# Tuning a minibinder against a Bacillales HIT family protein

The target is a protein from Bacillales belonging to the HIT (histidine triad) family. Its binding site is a stretch of beta sheet rich in aromatic side chains, bordered by loops that mix hydrophobic, polar and charged residues.

Target sequence: MRTITLANGETVEVECLSCALVNGLIEPEGGVVMVTEHFHAHQDVAYPIPGLIILASKRHLKSLDELTEEERIDYITVLAEIRKAQRNVLGIESVYYFYNEDTTHHFHTWMVPR

The starting binder is a 79-residue miniprotein that meets this site with its first strand, its C-terminal helix and the loop leading into that helix.

Starting binder: SKRLDIEIVMEIDEDGNNVMVFYGLNLDTGRRMRLDITFRKDGTVLVIVYDEDGNELEVIDLEDSDHWPREVAIFLALL

Here is the predicted structure of the unmutated complex.
């Protein structure tokens, strides 16, 4: 169980933040950016920054090798579409991609605008 | 719209932890700042932001390591 402080100062308790977002239990202040068959993209619920996007799998899994082939194709495709939107809508010319795996966390990738 | 020069290097601290170090330079203002992200073996993460004189502007001990990329974004906004 984790306590998450939202951008508006409210706190919520969840077992998995990504699952809660995917299932609509928590509404990000900036809204949901994109949803595909296997993925859900949103802003950070605690500290939203324009163009900073978190892409999470809908299925609760922890590592890249747990993705099916269909999920892997969806993953790279939606990343490219988000990157295009960051450029076309926000003028973002550079993005850091951070992916890390932890034993207690849900598969997700941070796209941090530079 | 800011023009930034960022150099990222990996170091090992005195306790053997991997440290990701961001050396930041704002090319428009000349401001320099540094961000250290220390990945501890127990899965926690220590984040320290330094000003150009080496003063600690921010010290954050993260129990949940998957949130450290937020601190990179905040660092870039401060720079």
């Amino acid at each position: 169980m984790r306590t998450i402080t939202l951008a508006n100062g409210e706190t919520v308790e969840v077992e998995c933040l990504s699952c809660a977002l995917v299932n609509g239990l928590i509404e990000p202040e900036g809204g949901v950016v994109m949803v595909t068959e296997h993925f859900h993209a949103h802003q950070d619920v605690a500290y939203p920054i324009p163009g900073l996007i978190i892409l999470a799998s809908k299925r609760h899994l922890k590592s890249l090798d747990e993705l099916t082939e269909e999920e892997r194709i969806d993953y790279i495709t939606v990343l490219a579409e988000i990157r295009k939107a960051q450029r076309n809508v926000l003028g973002i010319e550079s993005v850091y991609y951070f992916y890390n795996e932890d034993t207690t966390h849900h598969f997700h990738t941070w796209m941090v605008p530079r | 719209s800011k023009r930034l020069d960022i150099e990222i290097v990996m170091e090992i601290d005195e306790d053997g932890n991997n440290v990701m170090v961001f050396y930041g330079l704002n090319l428009d203002t000349g401001r320099r700042m540094r961000l250290d992200i220390t990945f501890r073996k127990d899965g926690t993460v220590l984040v320290i932001v330094y000003d150009e004189d080496g003063n600690e502007l921010e010290v954050i001990d993260l129990e949940d390591s998957d949130h450290w990329p937020r601190e990179v974004a905040i660092f870039l906004a401060l720079l």

Everything said here about structures and binding comes from computational prediction, not measurement. Each mutant is built on the best design so far, which I call the reference, and is compared with it. Edits are always in the binder, and target residues are identified as such.

## The helix and its surroundings

The first mutant combines D64->G and L76->Y. In the loop, D64 forms a salt bridge with target R2 and a hydrogen bond with target H105, while L76 on the helix rests against target Y96. Predicted binding with this pair worsens sharply, and no reliable bound arrangement emerges. Glycine removes a charge and loosens the loop, and tyrosine may crowd the helix face, so either could be responsible.

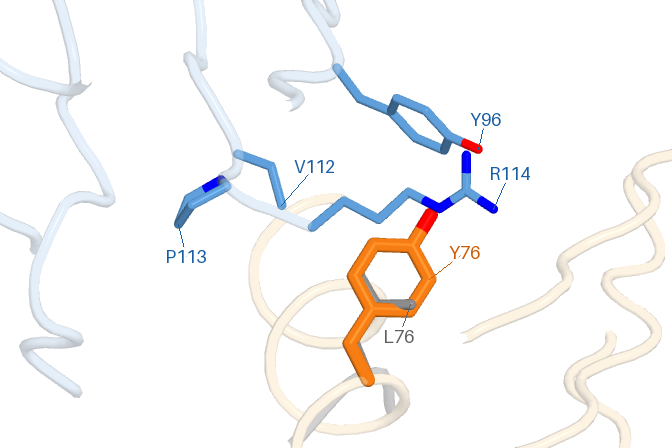
L76->Y near target Y96, V112, P113 and R114, with the old side chain in gray, the new one in orange and target residues in blue. The close-ups each come from a single predicted structure, whose polar contacts are dashed; some don't hold up in repeat predictions, and the text doesn't count them.

Next come I8->W and I74->F. I8, on the first strand, touches target Y96, and I74, on the helix, touches target Y47. This binder is predicted to bind about as strongly as the reference, and neither edit is kept. F74 reaches target I49 as well as Y47, but W8 finds no consistent partner. F22 and V72 gain contacts with target aromatics while the loop loses some hydrogen bonds, so gains and losses may simply cancel.

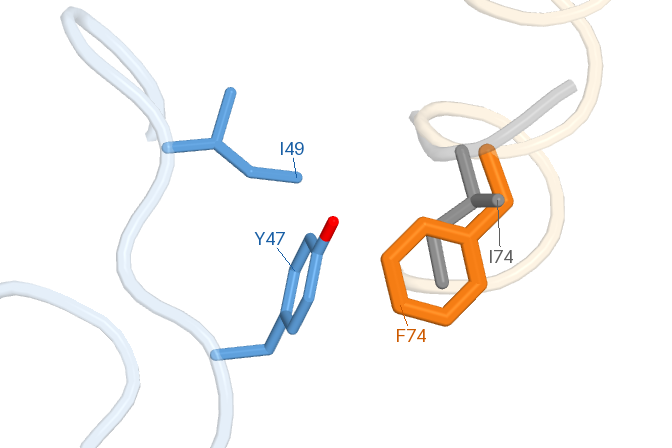
I74->F beside target Y47 and I49.

Another mutant pairs S65->V with P69->E. S65 hydrogen-bonds from the loop to target D102, and P69, early in the helix, lies against target F98 and W110. The variant shows poorer predicted binding and is dropped. V65 now makes a packing contact with target D102, and E69 keeps both aromatic neighbors while adding a hydrogen bond to target N100. A carboxylate may lose more hydration beside those rings than one hydrogen bond repays, though this mutant cannot separate the two edits.

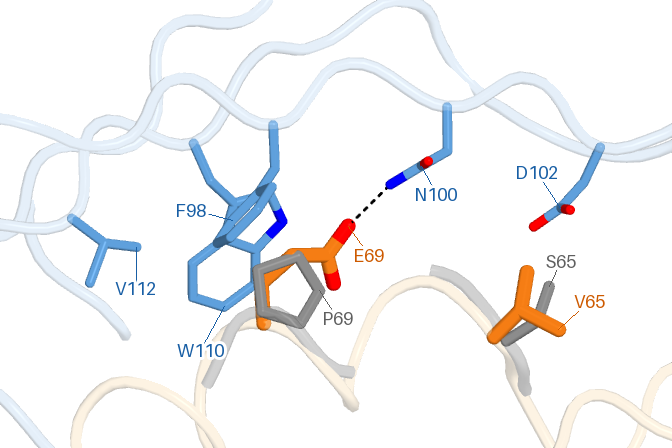
P69->E and S65->V among target F98, N100, D102, W110 and V112.

Now take W68->F and A77->Y, both on the helix. W68 leans on target F98, whereas A77 has no stable contact. With these edits included, the binder is expected to outbind the reference, so both carry forward. F68 still meets target F98, and Y77 reaches target I49. A73 also settles against target L52 and V112, and S65 gains a hydrogen bond to target N100, although H67 loses its bond to target R2. A smaller ring at one end and a new ring at the other plausibly seat the helix better, but the credit belongs to the pair.

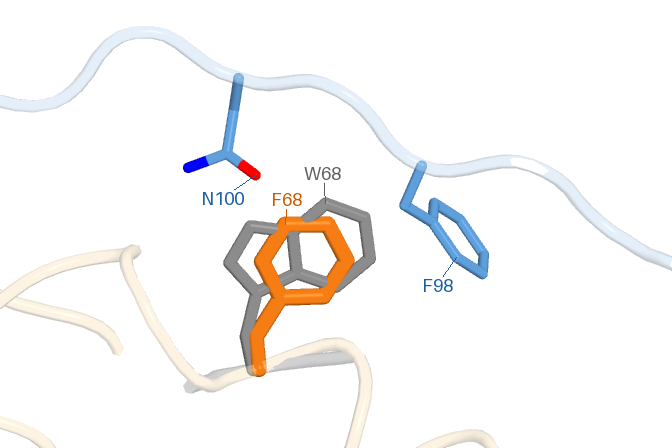
W68->F beside target F98 and N100.

In the middle of the helix, A73->E and I74->W replace the alanine facing target L52 and V112 and the isoleucine on target Y47. With these in place, the modelled binder fares far worse and has no dependable docked position. I suspect the glutamate, which puts a charge where a methyl group meets hydrophobic side chains. Still, tryptophan is bulkier than the phenylalanine tolerated earlier at 74, and it may contribute too.

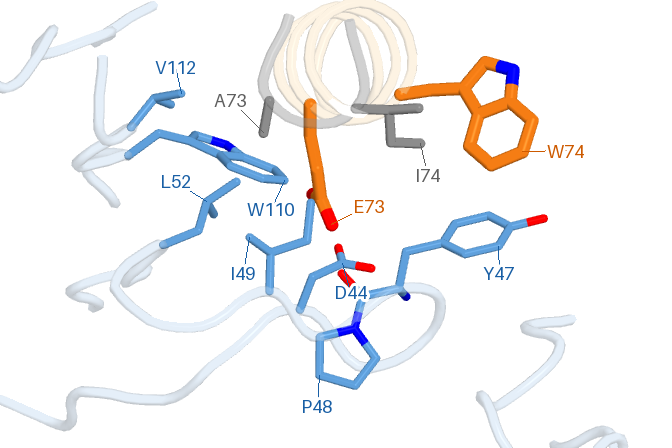
A73->E and I74->W with target Y47, I49, L52, W110 and V112 among their neighbors.

## The binder's sheet and the approach to the helix

V49->T changes a residue on the fourth strand that has no regular contact with the target. Predicted binding improves, and this mutant becomes the reference. T49 makes no regular contact either. Threonine keeps valine's branched, strand-friendly shape and adds a hydroxyl, but the contacts do not explain the gain.

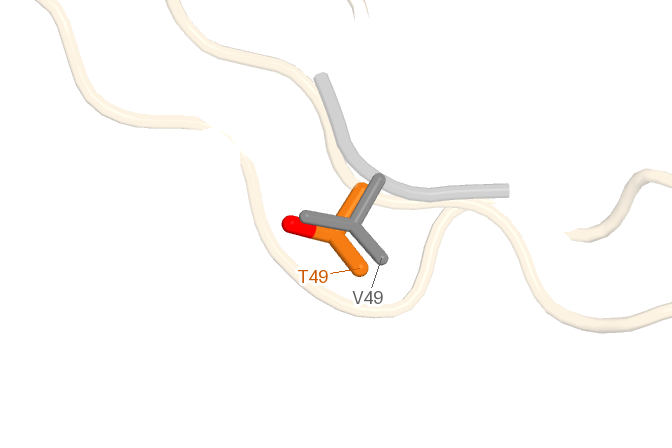
V49->T, with no target residue near enough to draw.

S65->V returns, this time with E71->Y. In the current reference S65 hydrogen-bonds to target N100 and D102, and E71 on the helix has no lasting partner on the target. This binder is computed to bind more strongly than the reference, and both edits stay. V65 trades the hydrogen bonds for packing against the same two residues, while Y71 remains without a partner. Farther along, L76 picks up target R114 and Y77 picks up target P50, which suggests a small adjustment of the helix. Neither edit is isolated, but the result makes P69->E the likelier culprit in the earlier pairing with valine.

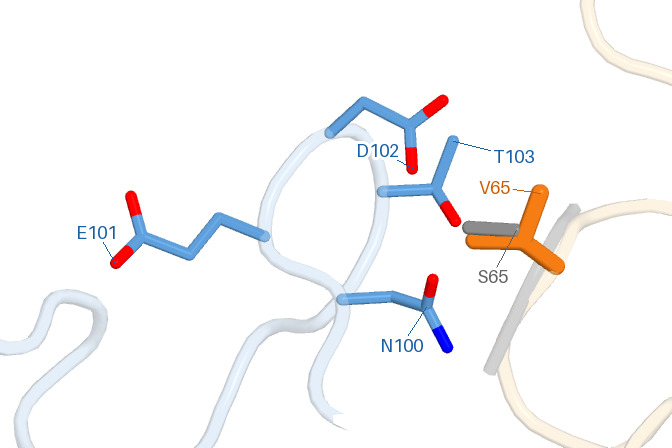
S65->V beside target N100, E101, D102 and T103.

H67->S and L78->R sit at opposite ends of the helix. H67, in the loop, now rests on target W110, and L78 only grazes target Y47. The variant shows essentially unchanged predicted binding, so the reference stands. S67 just brushes target W110, and R78 is as marginal as the leucine. The histidine's packing apparently adds little.

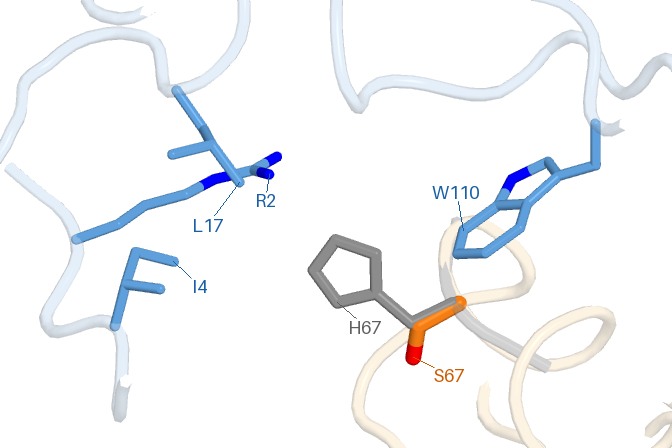
H67->S with target R2, I4, L17 and W110.

## The first strand and the first turn of the helix

Consider D5->R with R70->M. D5 lies at the fringe of target R114. R70 forms a salt bridge with target D44 and also fits against target A46, Y47 and W110. With this pair included, the binder is expected to fall far short of the reference. R5 remains peripheral, and M70 keeps much of the packing but cannot form the salt bridge. H67 gains a hydrogen bond to target D44, yet A73 loses target V112 and Y77 loses target I49 and P50. The missing charge at 70 is a likely cause, although a new positive charge near target R114 could also hurt.

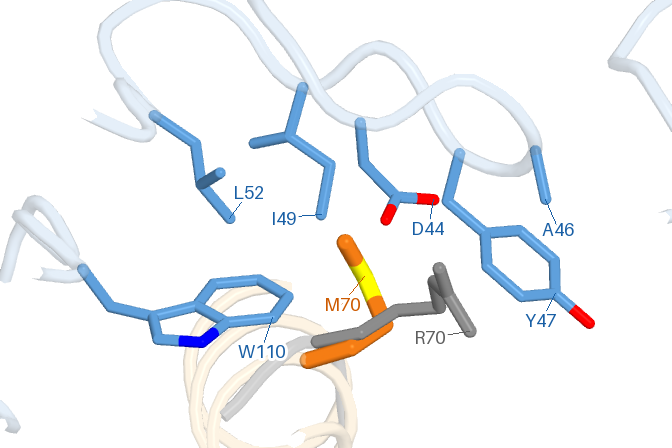
R70->M among target D44, A46, Y47, I49, L52 and W110.

I6->D and P69->M alter a strand residue lying along target R114 and the proline against target F98 and W110. With both in place, the binder is predicted to bind much worse. D6 makes no persistent contact, despite the opposite charge nearby, and I8 comes away from target Y96. M69 keeps the aromatic contacts and adds target V112. Meanwhile D66 exchanges its links to target R2 and W110 for hydrogen bonds to target N100 and H108. Both the strand and the loop seem disturbed, and the blame cannot be assigned to one edit.

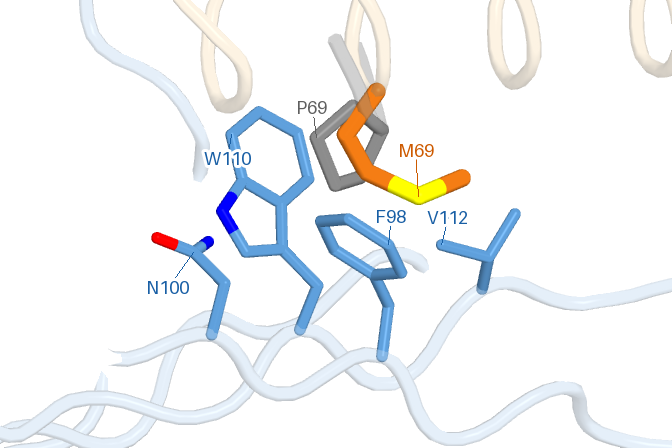
P69->M beside target F98, N100, W110 and V112.

R70->K, on its own, swaps the arginine that pairs with target D44 and lies against target A46, Y47 and W110. Computed binding worsens greatly. K70 keeps the salt bridge and both aromatic contacts, but it no longer touches target A46, and L76 loses target R114. Positive charge alone therefore seems insufficient. Arginine's flat guanidinium group can lie against rings while donating several hydrogen bonds, a combination that lysine probably cannot reproduce here.

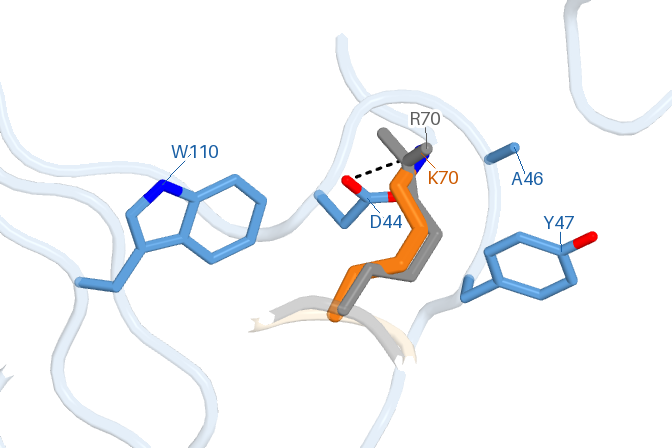
R70->K with target D44, A46, Y47 and W110.

R70->A puts a methyl group in that same position between target D44 and the aromatic rings. This binder is predicted to bind far more weakly than the reference. A70 still touches target Y47 and W110, and H67 takes up contacts with target D44 and Y47. The salt bridge is gone, however, and A73 and Y77 lose target V112 and P50 respectively. Together with the lysine and methionine results, this suggests that arginine both fills its own site and helps position the rest of the helix.

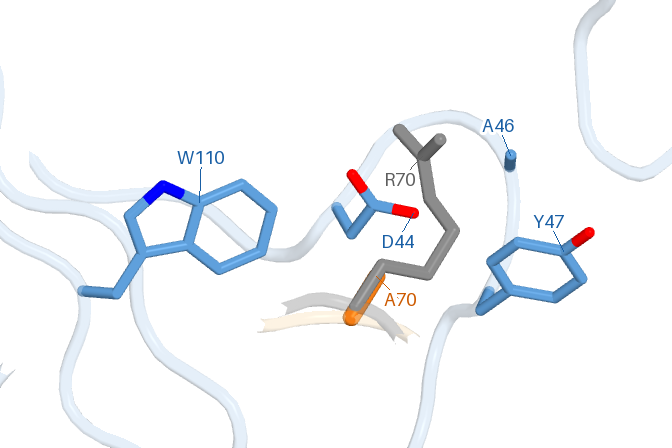
R70->A with target D44, A46, Y47 and W110.

## The flanks of the interface

E58->S is combined with L78->R. E58, on the fifth strand, has no sustained target contact, and L78 skims target Y47. The variant shows about the same predicted binding and is not adopted. This time R78 hydrogen-bonds to target Y47, while S58 stays out of contact. A hydrogen bond at the rim competes with water, which may be why it brings no evident benefit.

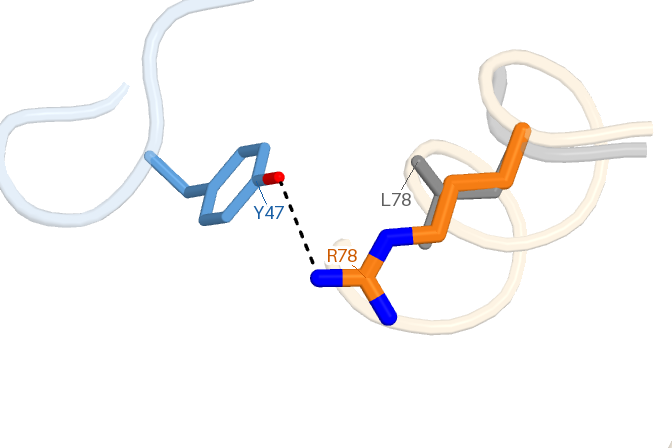
L78->R beside target Y47.

E58->S is also tried with H67->S, pairing that noncontacting strand position with the histidine on target W110. With both included, the binder is expected to track the reference closely, and the reference is retained. S58 again engages nothing on the target, and S67 keeps only a glancing contact with target W110. Neither original side chain looks essential.

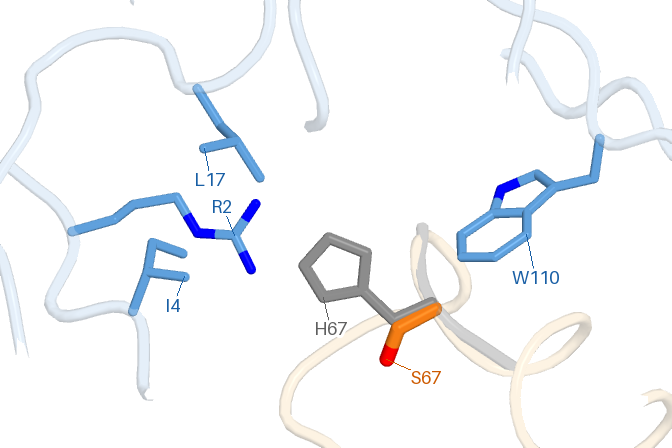
H67->S near target R2, I4, L17 and W110.

E56->P changes a loop residue with no settled target contact. With it in place, the modelled binder binds about the same, and the edit is left behind. P56 does not engage the target either. Proline restricts the backbone, but this loop apparently accepts it without consequence for the interface.

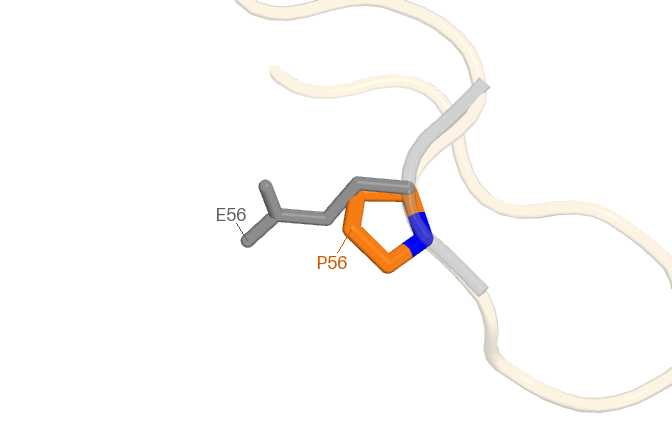
E56->P, with no target residue within drawing range.

## Around target W110 and R2

P69->D is a single edit to the proline that sits against target F98 and W110. Predicted binding worsens drastically, to the point that no trustworthy complex is obtained. Proline suits the first turn of a helix and offers these rings a compact nonpolar surface, whereas aspartate would hold a charge right against them. The longer glutamate tried earlier can reach target N100, which may explain its milder outcome, though that mutant has a different background and a second edit.

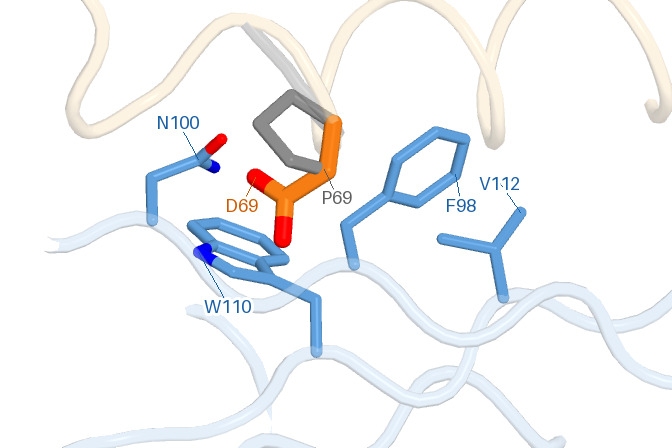
P69->D laid onto the reference's pose, with target F98, N100, W110 and V112.

L4->Y and D66->A involve two residues with backbone hydrogen bonds, L4 to target R114 and D66 to target W110. D66 also forms a salt bridge with target R2. This binder is computed to bind more weakly than the reference. A66 keeps its backbone bond but loses the salt bridge, and Y4 lies against target R114 without the former hydrogen bond. Either lost polar interaction could account for the decline.

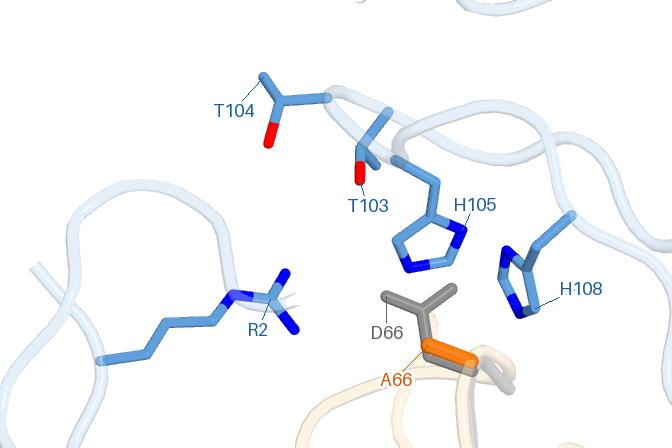
D66->A among target R2, T103, T104, H105 and H108.

H67->S now appears alone, replacing the ring that rests on target W110. The variant shows no real change in predicted binding and is not kept. S67 makes only faint contact with that tryptophan, and L76 loses target R114. This agrees with both earlier pairings and suggests that the histidine is dispensable. It also hints that the same lost L76 contact is not what makes R70->K so costly.

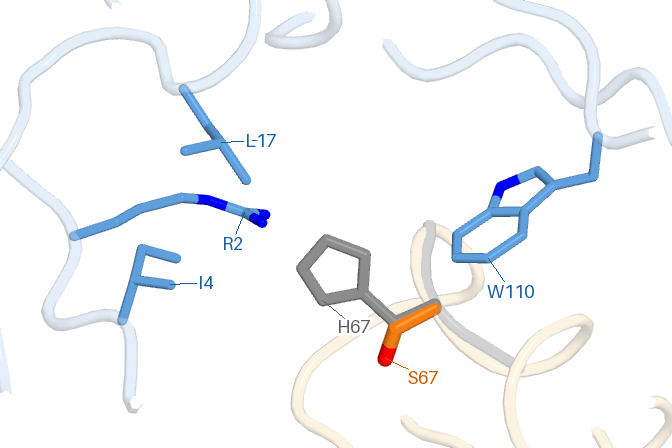
H67->S alongside target R2, I4, L17 and W110.

D64->S and R70->E change two charged positions. D64 pairs with target R2 and touches target T103, while R70 pairs with target D44 beside the aromatic rings. With these edits included, the binder is expected to underperform the reference by a wide margin. S64 hydrogen-bonds to target D102, but both salt bridges are gone, and E70 places its negative charge close to target D44. L76 and Y77 also lose target R114 and P50 respectively. Repulsion probably adds to the cost of losing arginine, although the share due to D64->S is unknown.

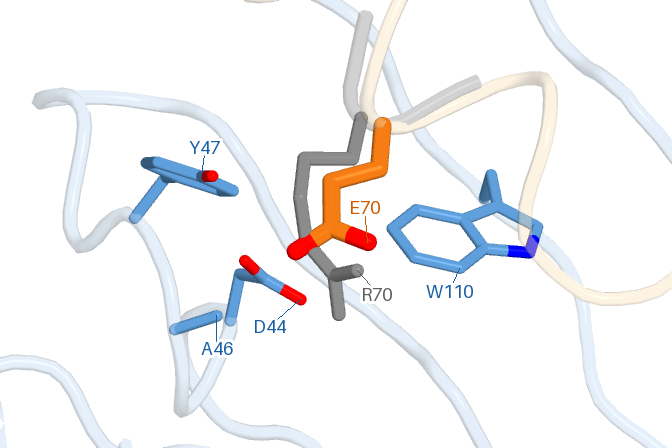
R70->E with target D44, A46, Y47 and W110.

## What this target wants from a binder

The best design carries V49->T, S65->V, W68->F, E71->Y and A77->Y. It is predicted to bind far better than the starting binder, and its interface is modelled with confidence.

Final binder: SKRLDIEIVMEIDEDGNNVMVFYGLNLDTGRRMRLDITFRKDGTVLVITYDEDGNELEVIDLEDVDHFPRYVAIFLYLL

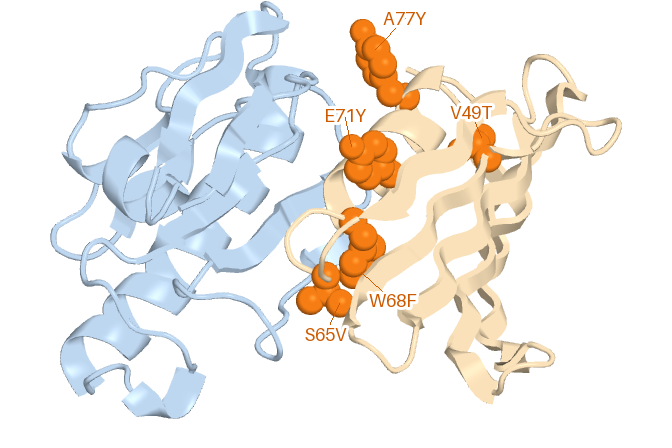
The whole final complex, with the target in pale blue, the binder in pale orange and side chains that differ from the start as orange spheres.

The predictions favor a largely hydrophobic helix face anchored by arginine at 70, where it pairs with target D44 and fits against target A46, Y47 and W110. They also favor proline at 69, against target F98 and W110. These two preferences have the clearest support, since single edits test both.

Around that center, the favored design places F68 and V72 on target F98, a small A73 on target L52 and V112, I74 on target Y47, L76 on target Y96 and R114, and an aromatic Y77 on target I49 and P50. In the loop, acidic D64 and D66 pair with target R2, and V65 lies against target N100 and D102. The first strand adds a backbone hydrogen bond from L4 to target R114, with nonpolar I6 and I8 against target R114 and Y96. Evidence for these positions comes from contacts and paired edits, so their individual weights are less certain. T49 and Y71 belong to the favored design without any consistent target contact, and positions 56, 58, 67 and 78 tolerate the substitutions tried.

The predictions argue against replacing R70, even with lysine, and against an acid at 69. More tentatively, they disfavor acids at the packing positions 6 and 73, and removal of the loop's salt bridges to target R2.